A nanobody against the HicB family antitoxin of Ligilactobacillus salivarius

The target was the HicB family antitoxin of a type II toxin-antitoxin system from Ligilactobacillus salivarius, possibly a single domain of it. The site consisted mostly of loops, including both ends of the chain, along with several strand residues and a short helical stretch.

Target sequence: MNKLLRYKDYLGTVEYSLNDKVFFGEVLGIKSLLSYQGNTIEELEEDFKETVEDYLELCNRKKWDPEKTVLCQKGLMPKF

The starting binder was a 125-residue nanobody (VHH): QVQLVESGGGSVQAGGSLRLSCVASGDTSYILALGWFRQAPGKEREGVAALVPGFGSTYYADSVKGRFTVSLDNAKNTVYLQMNSLKPEDTALYYCAAKKVVRDSSGRLVEESYWGQGTQVTVSA

Predicted starting complex, target first:
Amino acid sequence: MNKLLRYKDYLGTVEYSLNDKVFFGEVLGIKSLLSYQGNTIEELEEDFKETVEDYLELCNRKKWDPEKTVLCQKGLMPKF
Amino acid sequence: QVQLVESGGGSVQAGGSLRLSCVASGDTSYILALGWFRQAPGKEREGVAALVPGFGSTYYADSVKGRFTVSLDNAKNTVYLQMNSLKPEDTALYYCAAKKVVRDSSGRLVEESYWGQGTQVTVSA
């Protein structure tokens, strides 16, 4: 199985664009659209982490509770 | 599309053990959660155990905690349910389920759920 990226309480996709010759992805399970990209897997992973950190920093500045996927909730059976 | 095929069901006396297997095939990318559900005659389907690969977490219904263990062999695309200390009330049709991310016709990421056909577990007193 292909693994998702993980950073803190966030998961993200790994995709490749043949036309643009770039890796890209987006954060899963939240309403906000958070996307990232990189020319290598390593750069993609770093951009994913930075994207999550930027989101969390924005939420902190605005005094917002960051969105999180229900899949990271401890003790709760995921719904299918 | 993901196909799920359960096996390992059967009849056993109370106190016995069974191991269920669920083999996933097709497009197994971006699986968010894998789980086991069961439905006894005249009852609603209930969640038994689940695993979230991205976070490495597992979940169990209170009625099976300490007796059942869910695990994943990622190389074989196979989810297991080890069932120990079986009781007659564990008698049910057991289903494997997967939740994954797919792209819809507009290119947006959406979650979809896939279900197996089920395997019967019968526990006699």
């Amino acid at each position: 199985m292909n693994k998702l990226l993980r950073y803190k309480d966030y998961l993200g996709t790994v995709e490749y664009s043949l036309n643009d010759k770039v890796f890209f992805g987006e954060v899963l399970g939240i309403k906000s659209l958070l996307s990232y990209q990189g020319n290598t897997i390593e750069e993609l992973e770093e951009d994913f982490k930075e994207t999550v950190e930027d989101y969390l920093e924005l939420c902190n500045r605005k005094k917002w509770d960051p969105e999180k996927t229900v899949l990271c909730q401890k003790g709760l059976m995921p719904k299918f | 599309q993901v196909q799920l095929v359960e096996s390992g069901g059967g009849s056993v006396q109370a106190g016995g053990s069974l191991r269920l297997s669920c083999v996933a095939s097709g497009d197994t990318s971006y699986i968010l959660a894998l789980g086991w559900f069961r439905q006894a005659p005249g009852k609603e389907r209930e969640g038994v155990a689940a695993l979230v690969p991205g976070f490495g977490s597992t979940y169990y219904a209170d009625s099976v905690k300490g007796r059942f263990t869910v695990s994943l062999d990622n190389a074989k695309n196979t989810v297991y349910l080890q069932m120990n200390s079986l009781k007659p009330e564990d008698t049910a049709l057991y289903y494997c389920a997967a939740k994954k991310v797919v792209r819809d016709s507009s290119g947006r990421l959406v979650e979809e759920s896939y279900w197996g056909q089920g395997t019967q577990v019968t526990v006699s007193a």

Residues are numbered sequentially along each chain, not by an antibody scheme. All structures and binding outcomes here were predicted by computation, and none came from an assay.

In the starting model, CDR1 lay near the target's N-terminus, CDR2 met the region around target L11 and L71, and CDR3 reached target E15 and E26. Framework and CDR residues together surrounded the target's last residue, F80. Each round mutated the reference, meaning the best design up to that point, and was compared with it.

1. The binder with V52S was predicted to bind more avidly than the starting design. In CDR2, V52 had rested against target L71, whereas the serine made no lasting contact in this model. The contacts therefore did not explain the gain. V52S was carried forward as the reference.

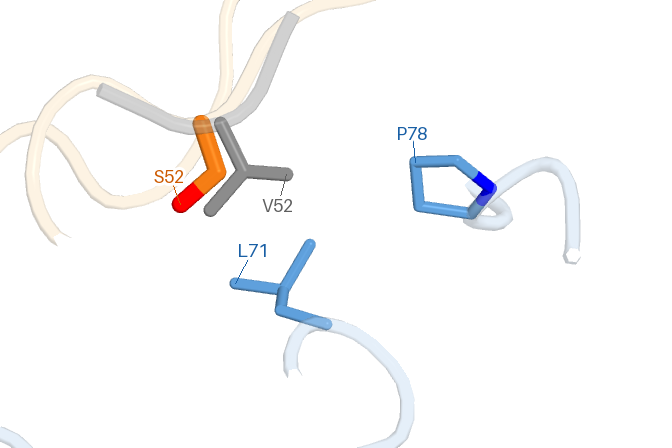
V52S beside target L71 and P78, with the old side chain in gray, the new one in orange and target residues in blue. Dashes in these pictures mark polar contacts in a single prediction; the text follows the consensus of the predictions, so the two can differ.

2. The F55V form was predicted to grip the target far less tightly. F55 in CDR2 had nestled among target R6, D9, Y10, L11, T69, L71 and C72, with its backbone hydrogen-bonded to target R6. The mutant could not be placed reliably on the target, probably because valine was too small to span the surface covered by the ring. F55 was kept.

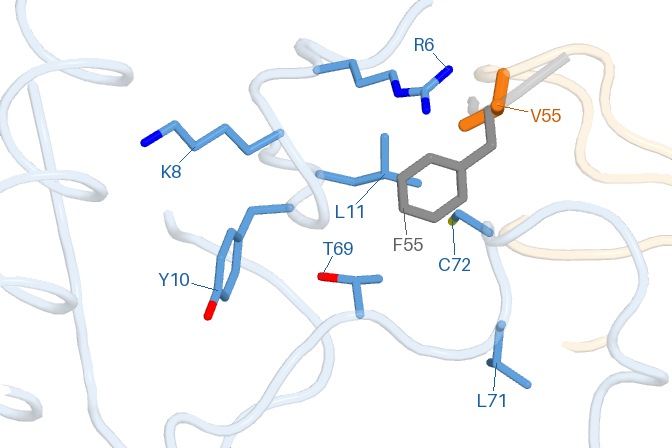
F55V among target R6, Y10, L11, T69, L71 and C72.

3. With Y59R, predicted binding got much worse. Y59 in CDR2 had lain along target L76, M77 and P78 and hydrogen-bonded to the backbone of target L71. The arginine variant had no dependable binding mode. A flexible, charged side chain was presumably a poor substitute for a ring on this nonpolar stretch, and the reference stood.

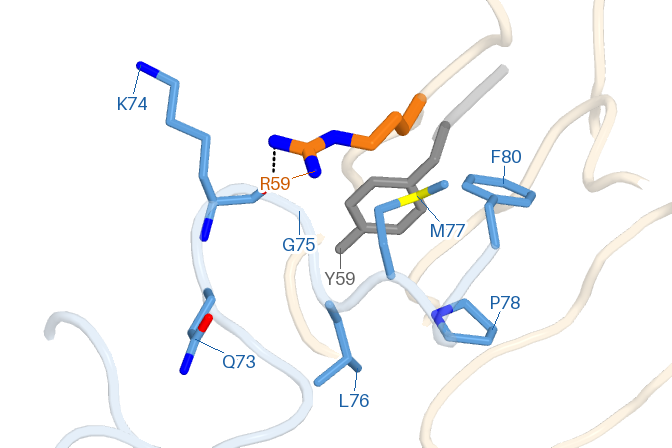
Y59R with target residues Q73 through P78 and F80.

4. The binder with L34I+G35M was expected to bind far less avidly than the reference. In CDR1, isoleucine preserved the leucine's contact with target M1. G35 had only grazed target F80, while methionine reached target M77, P78 and F80, and binder A33 lost its contact with that ring. The added bulk may have disturbed the seating of target F80, but neither mutation was tested alone. Both were dropped.

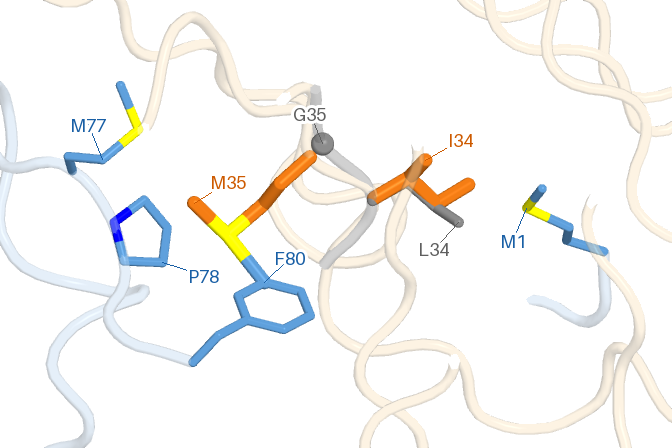
L34I+G35M with target M1, M77, P78 and F80.

5. The L34H+A97I form gripped less tightly in the prediction. Binder position 34 exchanged its contact with target M1 for a faint one with target F80, and binder I31, L72 and N74 also let go of target M1. In CDR3, I97 touched target F80 as alanine had, and binder A50 joined it there. The loss could not be assigned to either mutation, and neither was kept.

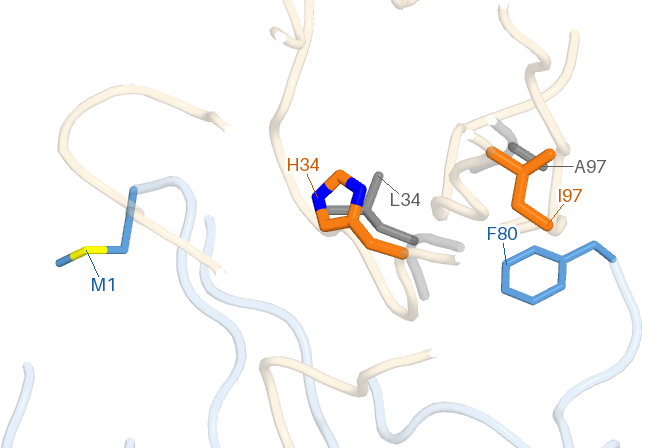
L34H+A97I with target M1 and F80.

6. With Y30Q+Y59F, predicted binding got better. Q30 in CDR1 retained the tyrosine's contacts with target L4 and T13 but lost its hydrogen bond to the backbone of target V14. F59, lacking a hydroxyl, gave up the bond to target L71 and instead lay against that residue as well as target L76, M77 and P78. Binder S57 now bonded to the backbone of target L71, and binder N74 formed a main-chain hydrogen bond with target M1. The serine may have made the hydroxyl unnecessary, though the gain belonged to the pair of mutations. The reference became Y30Q+V52S+Y59F.

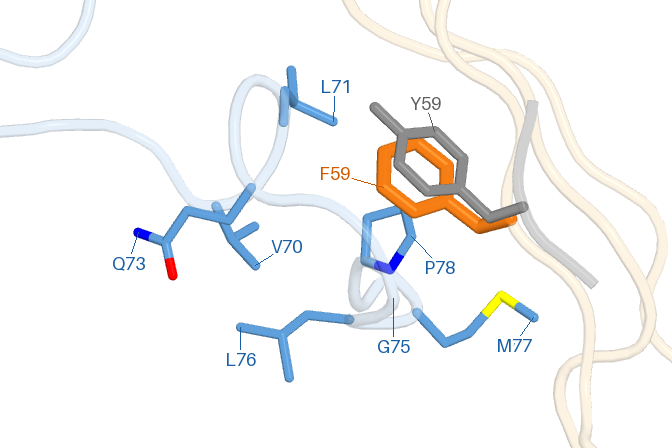
Y59F with target L71, L76, M77, P78 and their neighbors.

7. The binder with L32K+F55A was predicted to bind much less avidly than this new reference. L32 in CDR1 and F55 had both touched target L71, and with both replaced, no credible complex emerged. Putting a charge beside a leucine and removing the ring could each have hurt, the latter in line with round 2. The pair was discarded.

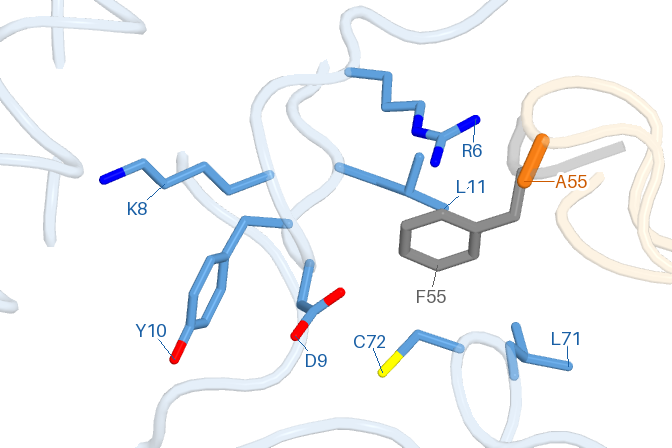
F55A, with the variant laid onto the earlier design's pose, near target R6, Y10, L11, L71 and C72.

8. The A97H form was computed to grip far less tightly. A97 had sat against target F80, but histidine found no stable partner. Binder A33 also lost target F80, binder A50 lost target P78, and binder S57 lost its hydrogen bond. This suggested that a larger, polar ring fitted badly where the target's tail rested. Alanine stayed.

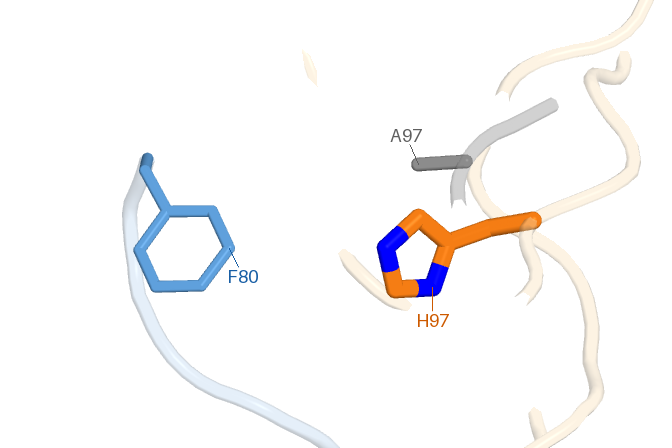
A97H beside target F80.

9. For S29V+S113P, modelled binding got much worse. S29 in CDR1 had touched target N2, while valine held no steady contact, and binder N74 and N77 each lost a hydrogen bond to the backbone of target M1. Position 113 in CDR3 only brushed target F80 before and after. Either a loosened target N-terminus or proline's constraint on the binder backbone might have contributed. Neither mutation was retained.

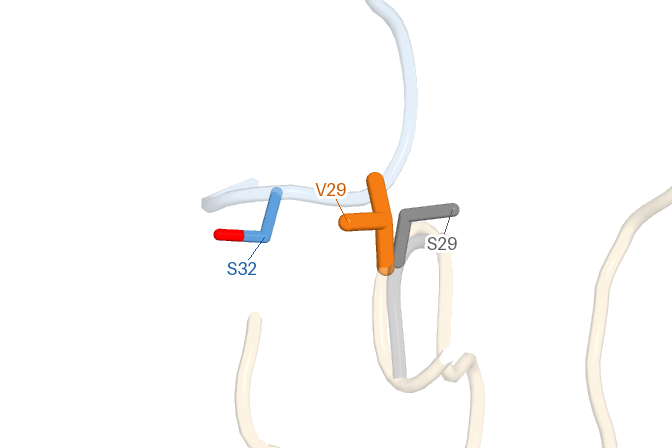
S29V, with the old binder laid onto the new pose, shown with target S32.

10. The binder with L34F+S57T was expected to bind about as avidly as the reference. Threonine preserved the serine's hydroxyl and its bond to the backbone of target L71. F34 left target M1 and just skimmed target F80, while binder I31 lost its contact with target M1 and binder N74 lost its hydrogen bonds there. Some of the hold on target M1 thus seemed dispensable, unless the mutations offset each other. The reference was unchanged.

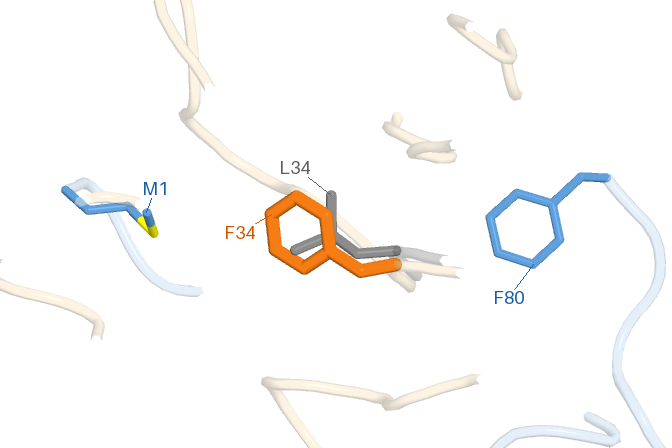
L34F with target M1 and F80.

11. The F59D form was predicted to hold the target far less tightly. Aspartate touched target G75, L76 and M77 and hydrogen-bonded to the backbone of target L76. However, the ring's contacts with target L71 and P78 vanished, as did the bond from binder S57. As with arginine in round 3, a charge appeared unable to replace an aromatic face here. F59 remained.

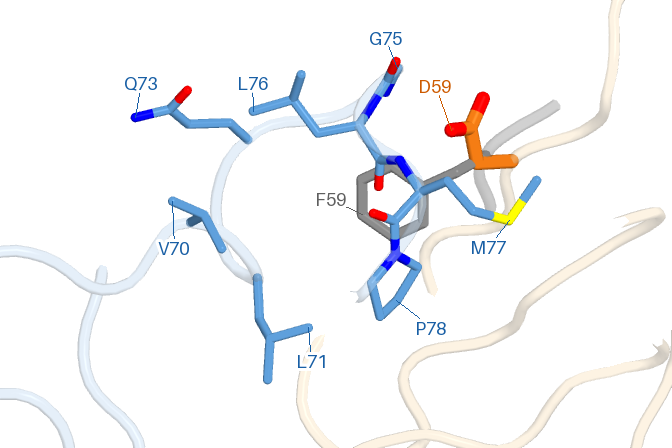
F59D with target L71, G75, L76, M77 and P78.

12. With Q30N, predicted binding stayed about where it was. The shorter amide kept target L4 and T13 and restored the hydrogen bond to the backbone of target V14. Binder V101 gained target T13, while binder S29 lost target N2. Taken with round 6, this suggested that the bond to target V14 offered little net benefit. The reference kept Q30.

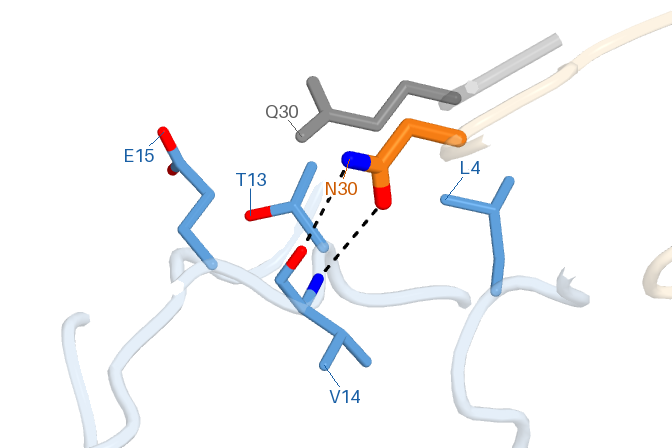
Q30N with target L4, T13, V14 and E15.

13. The binder with S29Y+R103S was predicted to bind far less avidly. Y29 left target N2 for target K3 and a hydrogen bond to the backbone of target V14. In CDR3, R103 had formed salt bridges with target E15 and E26, whereas serine made no persistent contact. Losing that charge pairing was a plausible cause, although R103S was never tried alone. Both mutations were dropped.

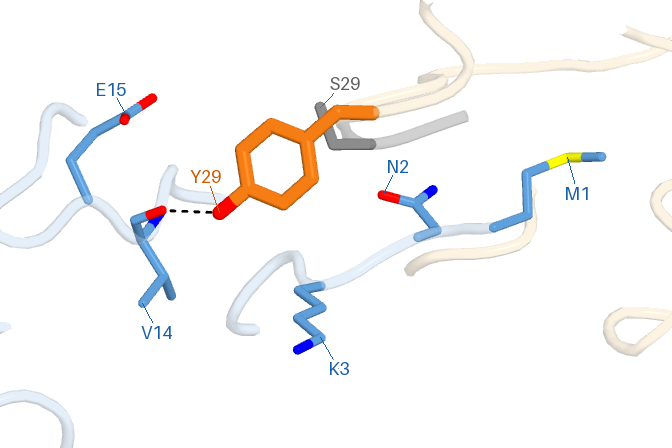
S29Y with target M1, N2, K3, V14 and E15.

14. The G54P form gripped much less tightly in the model. G54 in CDR2 had made only glancing contact with target R6 and L11. Proline pressed against target L11 and made a backbone hydrogen bond to target R6, but binder F55 lost target Y10 and binder N74 lost contacts with target M1. The loop may have needed glycine's small size or backbone freedom, and G54 stayed.

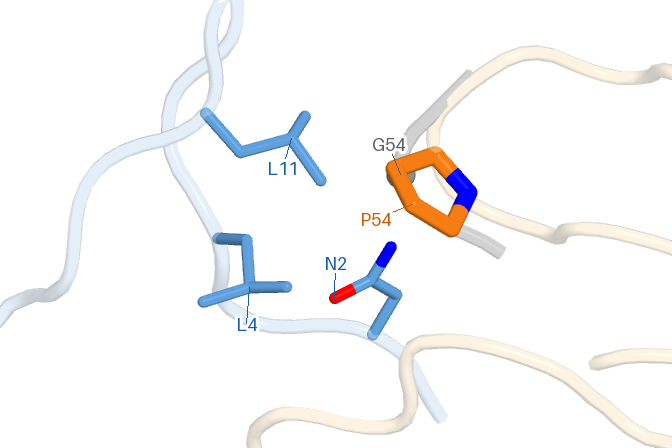
G54P with target N2, L4 and L11.

15. With A33W, computed binding got much worse. A33 in CDR1 had touched only target F80, and tryptophan added target L71 and P78. Binder Q30 gained a bond to target V14 and binder F59 reached target G75. However, binder S57 and F59 both lost their hold on target L71, and binder S29 lost target N2. The indole seemed to win its contacts by displacing its neighbors, and it was not kept.

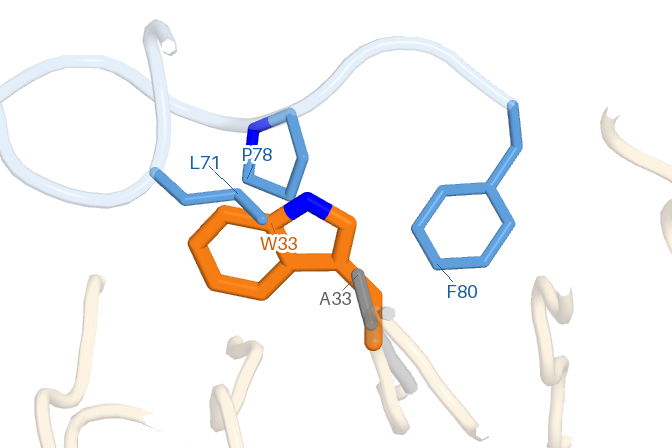
A33W with target L71, P78 and F80.

16. The binder with L34F+F55V was expected to bind far less avidly than the reference. F34 kept the leucine's contact with target M1 this time. V55 retained the backbone bond to target R6, but of the ring's nonpolar partners only target L11 remained. Binder S57 and F59 lost target L71, and F59 also lost target P78. Binder F37 and A50 gained target M77, and binder Q30 bonded to target V14. F55V was the likelier cause, given its effect alone in round 2 and the neutral result with L34F in round 10. The reference stood.

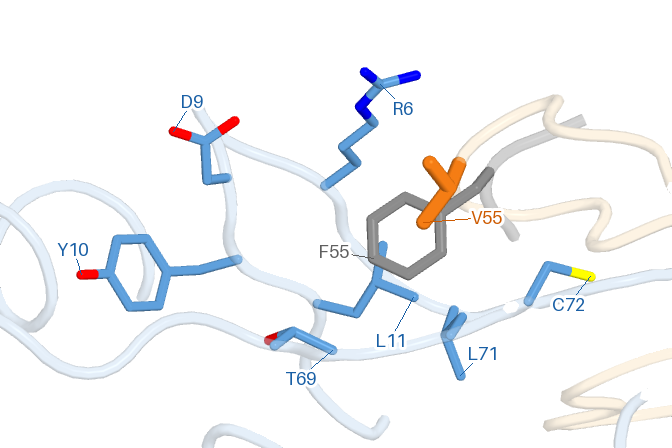
F55V with target R6, D9, Y10, L11, T69, L71 and C72.

17. The G54F form was predicted to grip far less tightly. Where glycine had scarcely met the target, phenylalanine lay against target L4 and L11 and bonded through its backbone to target R6. Binder F55 lost its own bond to that arginine, binder Q30 lost target T13, and binder N74 lost its main-chain bond with target M1. As with proline, filling this position appeared to unsettle the surrounding interface, so glycine remained.

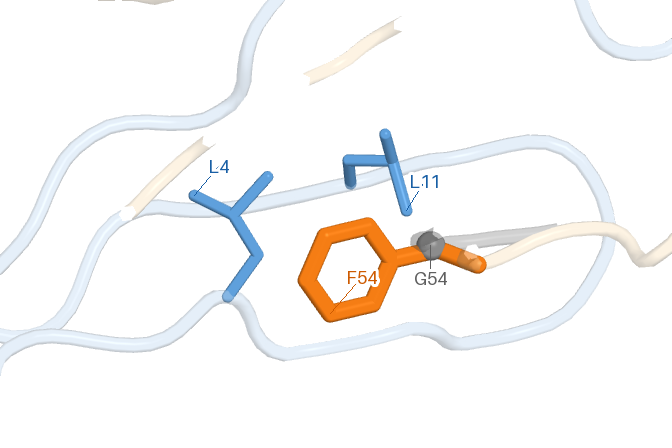
G54F with target L4 and L11.

18. For K99Y, predicted binding got much worse. K99 in CDR3 had hydrogen-bonded to the backbone of target K79 and lain alongside target F80. The tyrosine variant yielded no trustworthy placement. Lysine probably suited the end of the target chain by combining a flexible nonpolar stem with a charged hydrogen-bond donor. The mutation was not adopted.

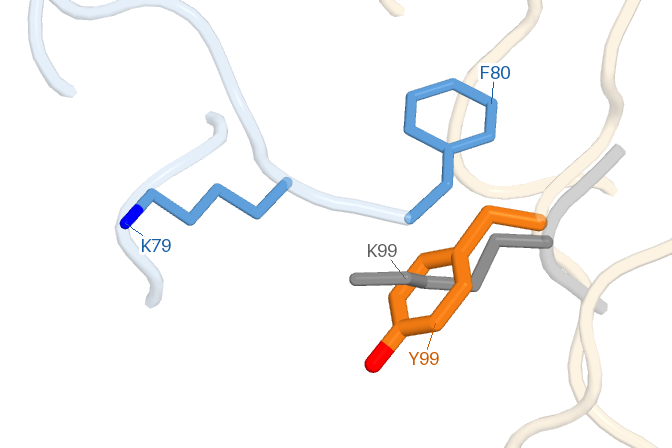
K99Y with target K79 and F80.

The best design overall was Y30Q+V52S+Y59F, the reference since round 6. It was predicted to bind far better than the starting nanobody, with moderate confidence in its modelled interface.

Final sequence: QVQLVESGGGSVQAGGSLRLSCVASGDTSQILALGWFRQAPGKEREGVAALSPGFGSTFYADSVKGRFTVSLDNAKNTVYLQMNSLKPEDTALYYCAAKKVVRDSSGRLVEESYWGQGTQVTVSA

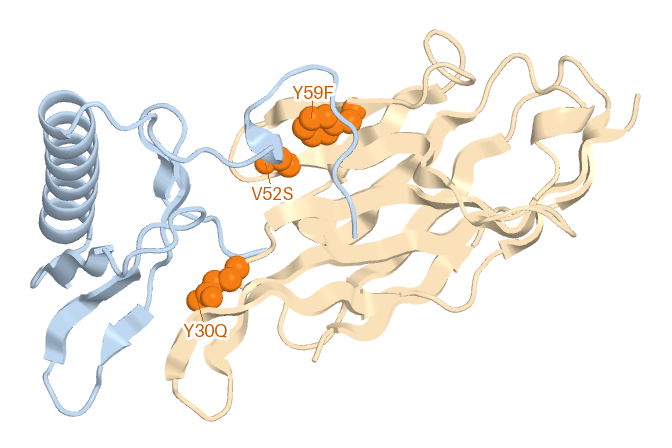
The whole final complex, with the target in pale blue, the binder in pale orange and the side chains of Y30Q, V52S and Y59F as orange spheres.

The predictions favored a binder with two aromatic anchors in CDR2: F55 against the patch around target Y10, L11 and L71, and F59 along target L71 and L76 to P78. They also favored serine at binder position 52 and glycine at 54, while either serine or threonine at 57 supplied a hydrogen bond to the backbone of target L71. Target F80 was best accommodated by the binder's small A33 and A97, aromatic F37 and W115, and K99. Binder position 30 accepted either amide. Binder S29, G35 and the acid-pairing R103 looked worth keeping, though they were changed only in double mutants. The predictions disfavored shrinking binder position 55, putting a charge at 59, replacing K99 with tyrosine, and adding bulk at 33, 54 or 97, even when the larger side chain gained contacts of its own.